User: What surface does this minibinder cover on its target, a response regulator from Hymenobacter?

Target sequence: MPPLTTVLLVDDDSTTNFLNKLLLTRMGVAEQVLLAENGEQALRTIVQTCSAPAAAPCPQLILLDMNMPVMNGLAFLEAYAQLPRDQQSAIVIIMLTTSLHPLDLGRVQRQPIAGFLSKPLTKEKVTAILAEHFPAPG

Starting binder: SYIWFLFEDEDEQEEVEELFDEHLRRLLSSKNRRQFRRFFRLFADVFSDEQLERLRRLYEKVLKNDGAIEEFVREFRRDLRKFVREKRRQ

Backbone model:
């Protein structure tokens, strides 16, 4: 399977971002893994990479923490949905949470996400994301 | 497991260890107890209870004196190498 160009990891816990980046790098998932520590940083990154002209490739996958200070995951998704279409196109967003509680699932039902996963991110969970959302031709 | 996967490729083990060392130095220098506990919990099923207790005592030294940071980093790497060696035997 060819690597993705860019994955964006959004989590206020620097250790989680560090370990998830290391995991993805070891798996060869992407050419570039970008980090953001809150929703505002994540939005700036999307605007900077997904606007034309852009210096870096737009993320194909965003792994987004549900609970963050400053701008939580839901607030990020609401702001993201208001961006121009060329800044949103074809980005797969997966929410990461410490629990898959029904209330959490209901809170995002109308948001532009592809799914939910529980923390921690593992090789098996990453493999499942790639198989479902980035299938290899053939 | 999760931690084991990061070390499966023996040829890259030193590079991964150095990345852990650098992240750990930043984490320890911050003195952020909450982030340390979150990080440390990831190793609850990786390290023995004796190893975990020794590292906790050393963390208390780090909170009082930055000079203990390198001692913590060295002990953590030693414990991690032991885990990796045991996993490679299986």
């Amino acid at each position: 399977m060819p690597p993705l160009t860019t994955v964006l990891l959004v989590d206020d816990d620097s250790t989680t971002n560090f370990l998830n980046k290391l995991l993805l790098t070891r798996m060869g998932v992407a050419e570039q893994v970008l980090l953001a520590e809150n929703g505002e940083q994540a939005l700036r990154t999307i605007v900077q990479t997904c606007s034309a002209p852009a210096a870096a490739p737009c993320p194909q996958l965003i792994l987004l923490d549900m609970n963050m200070p400053v701008m939580n995951g839901l607030a990020f998704l609401e702001a993201y949905a208001q961006l121009p279409r060329d800044q949103q196109s074809a980005i797969v967003i997966i929410m990461l949470t410490t629990s898959l509680h029904p209330l959490d699932l209901g809170r995002v039902q109308r948001q532009p996400i592809a799914g939910f996963l529980s923390k921690p991110l593992t090789k098996e969970k990453v493999t499942a994301i790639l198989a479902e959302h980035f299938p290899a031709p053939g | 497991s999760y931690i084991w996967f990061l070390f499966e490729d023996e040829d890259e083990q030193e590079e991964v260890e150095e990345l852990f060392d650098e992240h750990l130095r930043r984490l320890l220098s911050s003195k952020n107890r909450r982030q340390f506990r979150r990080f440390f919990r990831l190793f609850a099923d990786v390290f023995s209870d004796e190893q975990l207790e020794r590292l906790r005592r050393l963390y208390e030294k780090v909170l009082k004196n930055d000079g203990a940071i390198e001692e913590f980093v060295r002990e953590f790497r030693r414990d991690l190498r032991k885990f990796v060696r045991e996993k490679r035997r299986q």

Expert: It covers a mostly helical face. Target F18, L19, L22 and L23 form a hydrophobic patch, with polar D13, S14 and T15 at one end and basic R26 and K123 on the rim. All the complexes described here are computer models, and the outcomes drawn from them are predictions, not measurements.

User: What happens with Q35L and R38H, both in binder helix 3?

Expert: The pair is predicted to be beneficial, and this mutant becomes the current lead. Binder Q35 hydrogen-bonds to target S14, whereas leucine rests against target D13. At binder position 38, a salt bridge to D13 gives way to a hydrogen bond from histidine. This comparison cannot divide the credit between the edits.

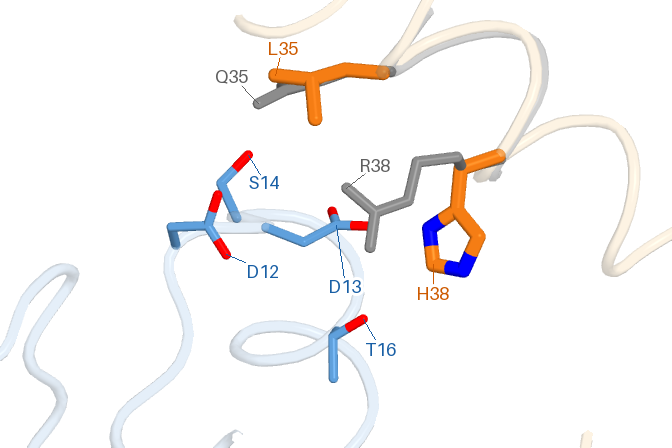
Q35L and R38H near target D12, D13, S14 and T16, with old side chains in gray, new ones in orange and target residues in blue. These views use one predicted model apiece and draw its polar contacts as dashes; the text goes by what most predictions agree on, which may be fewer bonds.

User: How does F20Y in helix 2 fare?

Expert: It ranks far lower than the current lead. Binder F20 lies against target F18 and L19, and with tyrosine the binder cannot be placed reliably. The added hydroxyl probably costs too much to bury among nonpolar side chains.

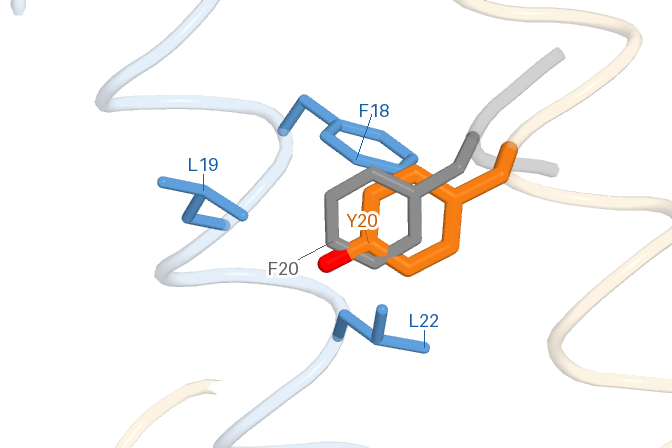
F20Y with target F18, L19 and L22.

User: And H23Q, a turn along the same helix?

Expert: The calculation strongly disfavors it. Binder H23 fits against target S14, T15 and F18 and hydrogen-bonds to T15, while the mutant has no dependable docking position. Glutamine can form hydrogen bonds too, so the shape of the histidine ring may matter.

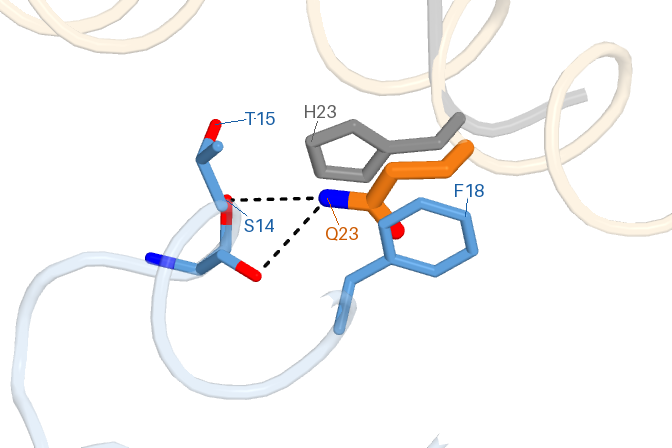
H23Q with target S14, T15 and F18.

User: What about H23I?

Expert: Computed binding goes down sharply, and the binder's placement is again uncertain. Isoleucine is branched and nonpolar, so it cannot supply histidine's hydrogen bond to target T15 and may suit this partly polar spot poorly.

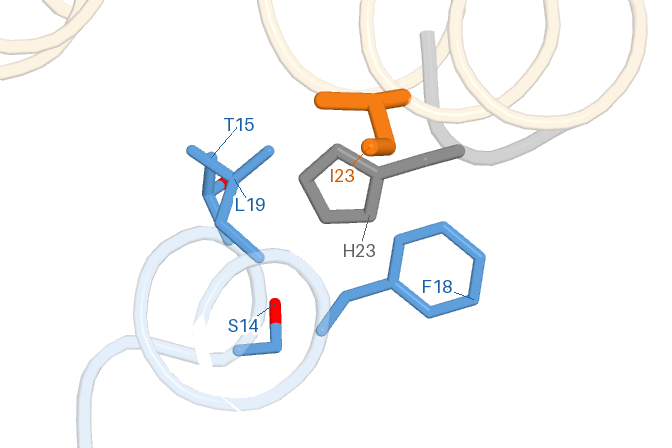
H23I with target S14, T15, F18 and L19.

User: What does E15F do in helix 2?

Expert: It is predicted to be deleterious. Neither the glutamate nor the phenylalanine touches the target consistently in this comparison, so the contacts do not explain the loss.

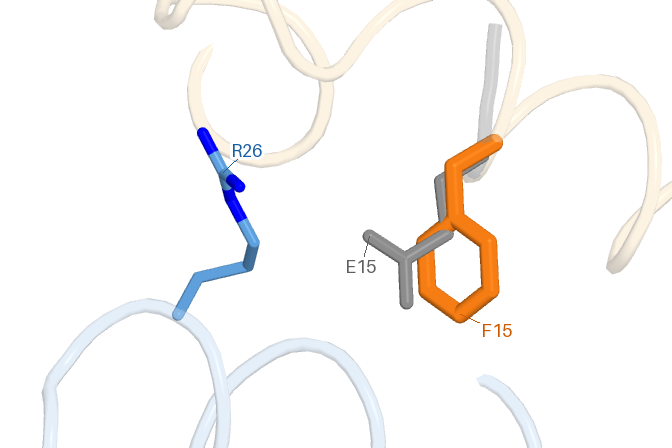
E15F with target R26.

User: How about F20P?

Expert: The modelled interface deteriorates badly, leaving no trustworthy bound arrangement. Proline removes the ring that covers target F18 and L19. It also lacks the backbone NH used in helical hydrogen bonding, so it may distort binder helix 2.

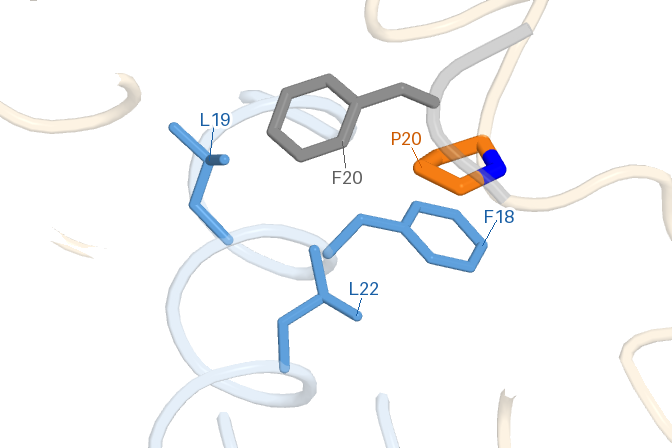
F20P with target F18, L19 and L22.

User: And the binder edits L19F and F20N together?

Expert: This mutant ranks far lower. In the current lead, both binder residues meet target F18, and F20 also meets target L19. The mutant cannot be positioned with confidence. A small polar asparagine in place of F20 is a plausible cause, though neither edit is isolated.

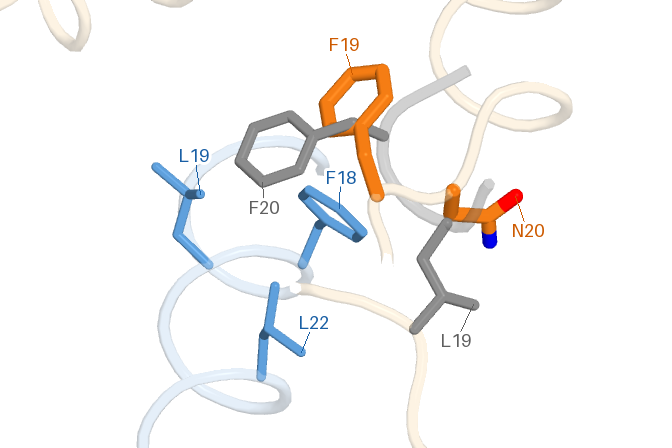
L19F and F20N laid onto the earlier design's pose, with target F18, L19 and L22.

User: What does L19M do in the binder?

Expert: Computed binding goes down. Methionine keeps leucine's contact with target F18 and reaches target L22, while binder Y2 gains a hydrogen bond to the backbone of target L19. These additions do not account for the decline, and they show that more contacts need not mean a better design.

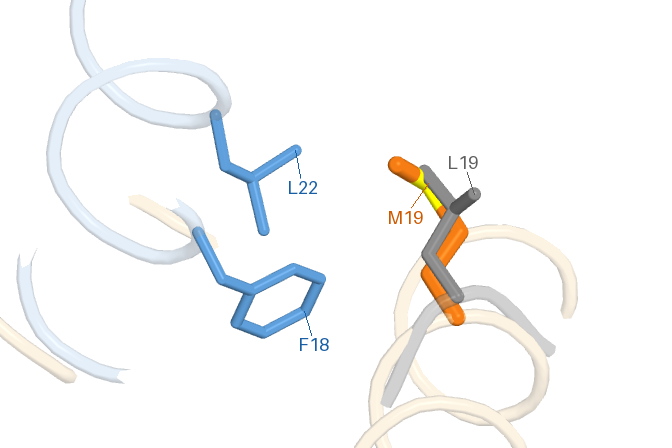
Binder L19M with target F18 and L22.

User: What about L6W in helix 1 combined with H23Y?

Expert: The combination is strongly disfavored. Binder L6 sits against target L22 and L23, and binder H23 against target S14, T15 and F18, but the mutant yields no reliable complex. Both replacements are bulkier, so crowding at either site could be responsible.

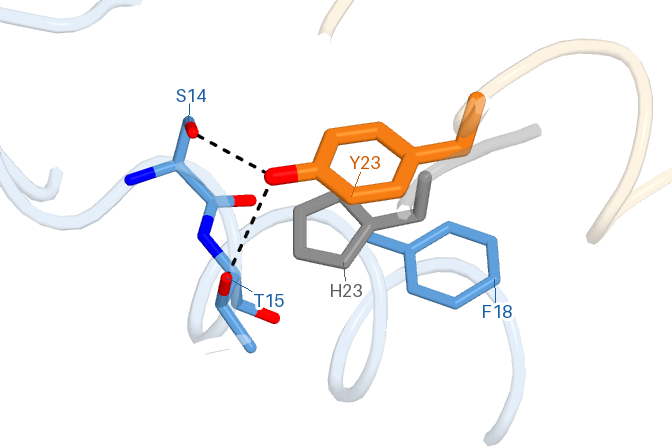
H23Y with target S14, T15 and F18.

User: How does F5E in helix 1 compare?

Expert: The modelled interface improves, and F5E joins Q35L and R38H in the current lead. Phenylalanine touches target L23, R26, M27 and K123. Glutamate instead lies along target T122 and K123 and hydrogen-bonds to the K123 backbone. Binder E8 also gains a salt bridge with K123, and binder I3 meets target L19. An acidic hydrogen-bond acceptor seems to suit this basic edge better than an aromatic ring.

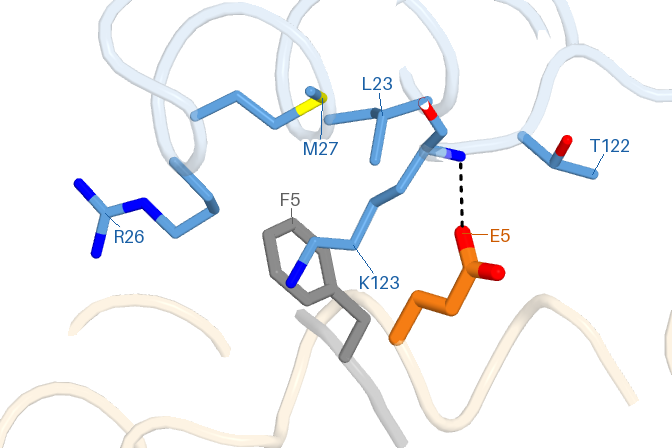
F5E with target L23, R26, M27, T122 and K123.

User: What if L35Q restores the starting residue there?

Expert: It ranks lower. Binder L35 only grazes target D12, D13 and S14, whereas glutamine hydrogen-bonds to S14 and the D12 backbone. However, binder I3 loses its contact with target L19. The new bonds may not repay the cost of shedding water, and this single edit supports keeping the leucine.

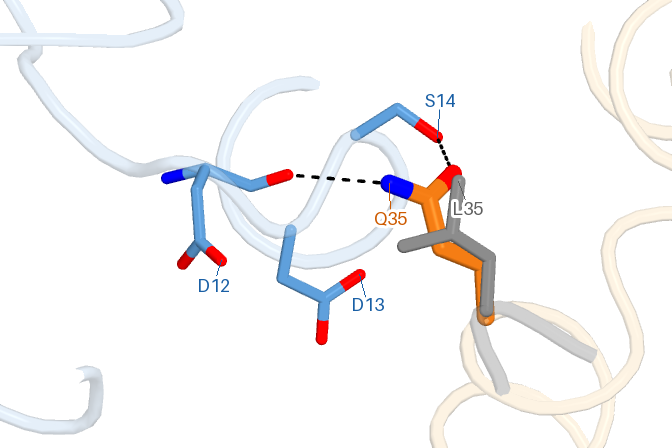
L35Q with target D12, D13 and S14.

User: And E5P together with E12Y in helix 2?

Expert: They are predicted to be highly deleterious. Proline gives up the contacts of binder E5 with target T122 and K123, including the backbone hydrogen bond. Tyrosine still touches target R26 but cannot keep the salt bridge of binder E12. Binder L42 gains contact with target L19, apparently too little compensation. Either edit, or both, could drive the loss.

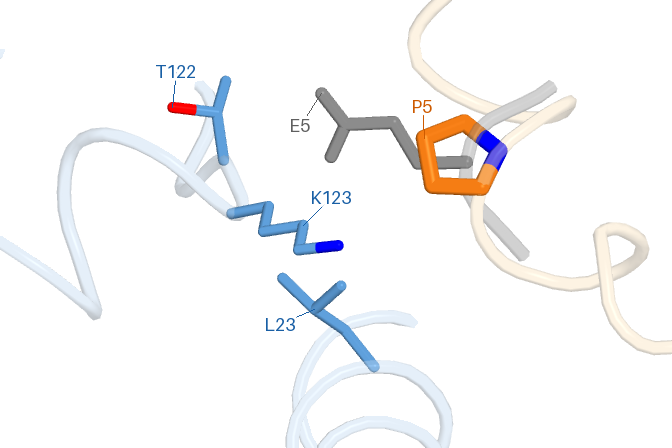
E5P with target L23, T122 and K123.

User: What comes of Y2N, at the start of helix 1?

Expert: The calculation disfavors it. Binder Y2 leans on target L19 and P120, while asparagine only brushes target T25 and R26. The binder shifts, and its F39 loses contact with target T15. The large ring may therefore help set the orientation of the whole binder.

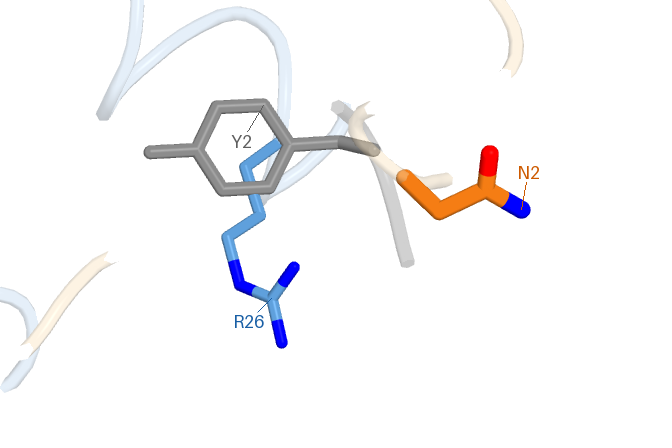
Y2N with target R26, the old binder laid onto the new pose.

User: How about H23F with L35Q?

Expert: Computed binding falls steeply. Phenylalanine keeps histidine's contacts with target S14 and F18 but loses T15 and its hydrogen bond, while binder Q35 again bonds to S14. Binder L19 moves from target F18 to L22, binder I3 leaves target L19, and binder R34 loses its salt bridge with target D12. L35Q alone costs less, which suggests that H23F adds to the damage and that a ring is not enough at position 23.

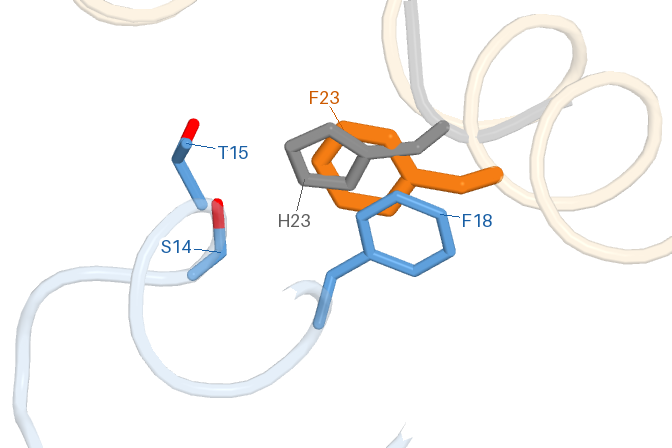
H23F with target S14, T15 and F18.

User: What does L42H do in helix 3?

Expert: It is favored by the calculation and is carried into the current lead. Leucine makes only glancing contact with target T15 and L19. Histidine settles against target T15, T16 and L19 and hydrogen-bonds to D13 and T16, although binder Y2 loses contact with target L19. A polar ring probably suits this boundary between polar and hydrophobic surface.

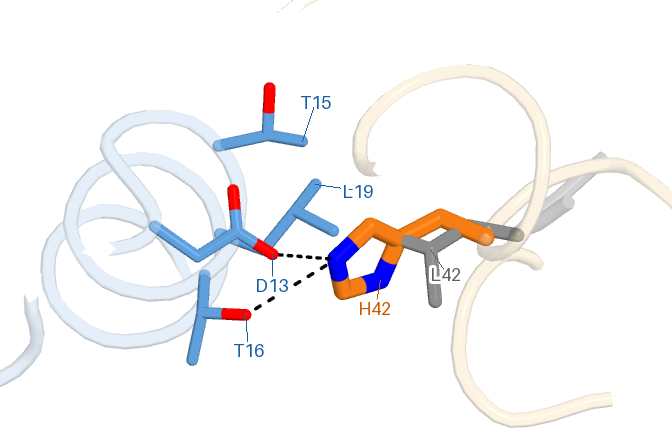
L42H with target D13, T15, T16 and L19.

User: And H38K?

Expert: It is predicted to be neutral, so the current lead keeps histidine. Both side chains touch target D13, and lysine adds a salt bridge with target D12. Water competes for surface charges, which may be why the extra pairing brings no clear gain.

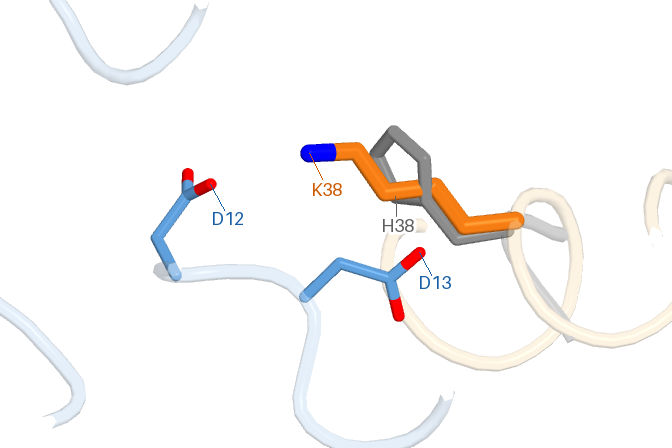
H38K with target D12 and D13.

User: How does the binder edit L19Y fare?

Expert: Computed binding is essentially unchanged, and leucine stays. Tyrosine retains the contact with target F18 and adds target L22. Methionine reaches the same residues in an earlier lead yet ranks lower, so reaching L22 does not by itself decide the outcome.

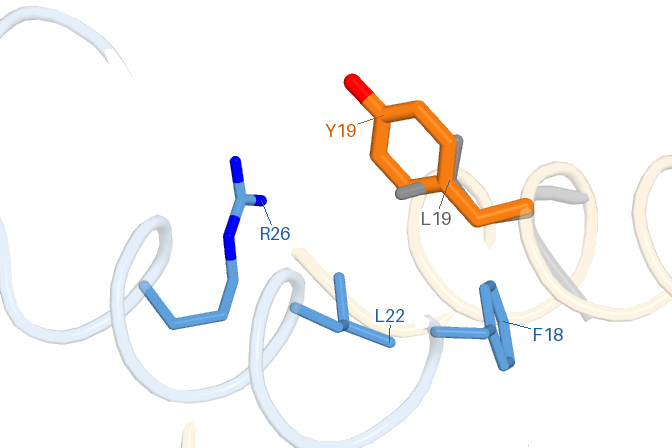
Binder L19Y with target F18, L22 and R26.

User: What about Y2K with H42Q?

Expert: The modelled interface deteriorates severely, and the binder's position becomes uncertain. The edits remove the tyrosine that rests on target P120 and the histidine that bonds to target D13 and T16. Flexible chains may replace these rings poorly, but their separate effects are unknown.

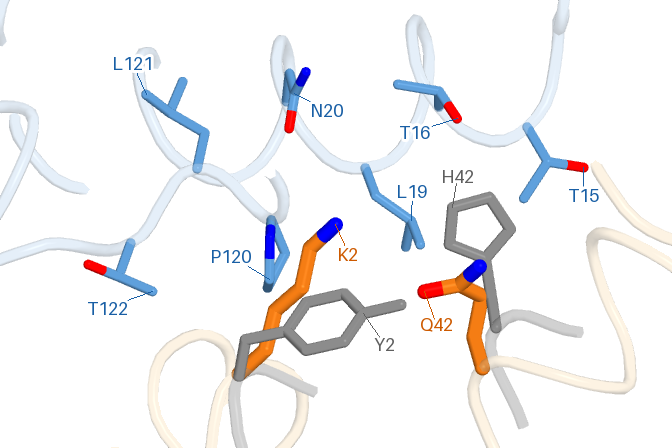
Y2K and H42Q with target T15, T16, L19, N20, P120, L121 and T122.

User: Which design ranks highest overall?

Expert: The mutant carrying F5E, Q35L, R38H and L42H. It ranks far above the start, and its interface is predicted with confidence.

Its sequence: SYIWELFEDEDEQEEVEELFDEHLRRLLSSKNRRLFRHFFRHFADVFSDEQLERLRRLYEKVLKNDGAIEEFVREFRRDLRKFVREKRRQ

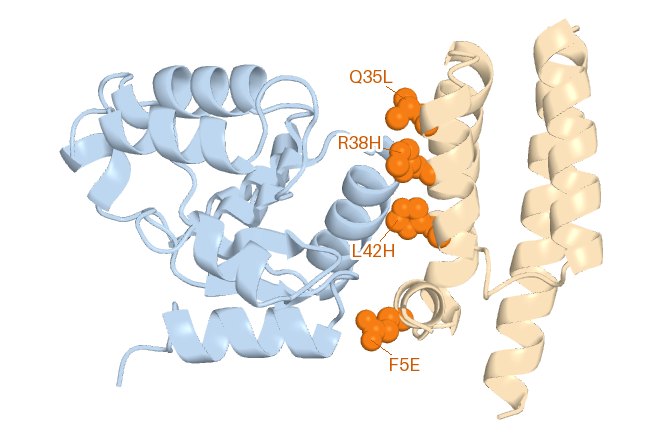
The whole final complex, with the target in pale blue, the binder in pale orange and side chains that differ from the start as orange spheres.

User: So what does this target want from a binder?

Expert: The predictions favor a hydrophobic center with polar partners at its edges. Binder I3, L6, V16, L19 and F20 cover the patch formed by target F18, L19, L22 and L23. Phenylalanine at binder position 20 and histidine at 23 look especially important, since every mutant that replaces either ranks far lower.

At the polar end, the calculation favors histidines that both pack and hydrogen-bond, with binder H23 bonding to target T15 and binder H42 to target D13 and T16. Nearby, binder position 35 does better with leucine than glutamine, while 38 accepts histidine or lysine.

Along the basic rim, the models favor glutamates. Binder E5 and E8 engage target K123, and in the final complex binder E12 and E15 both pair with target R26. Tyrosine is preferred at binder position 2, beside target P120.

The predictions argue against polar groups or proline at binder position 20, against replacing H23, and against trading the rim glutamates for uncharged residues. They also caution against choosing a side chain merely because it adds a contact.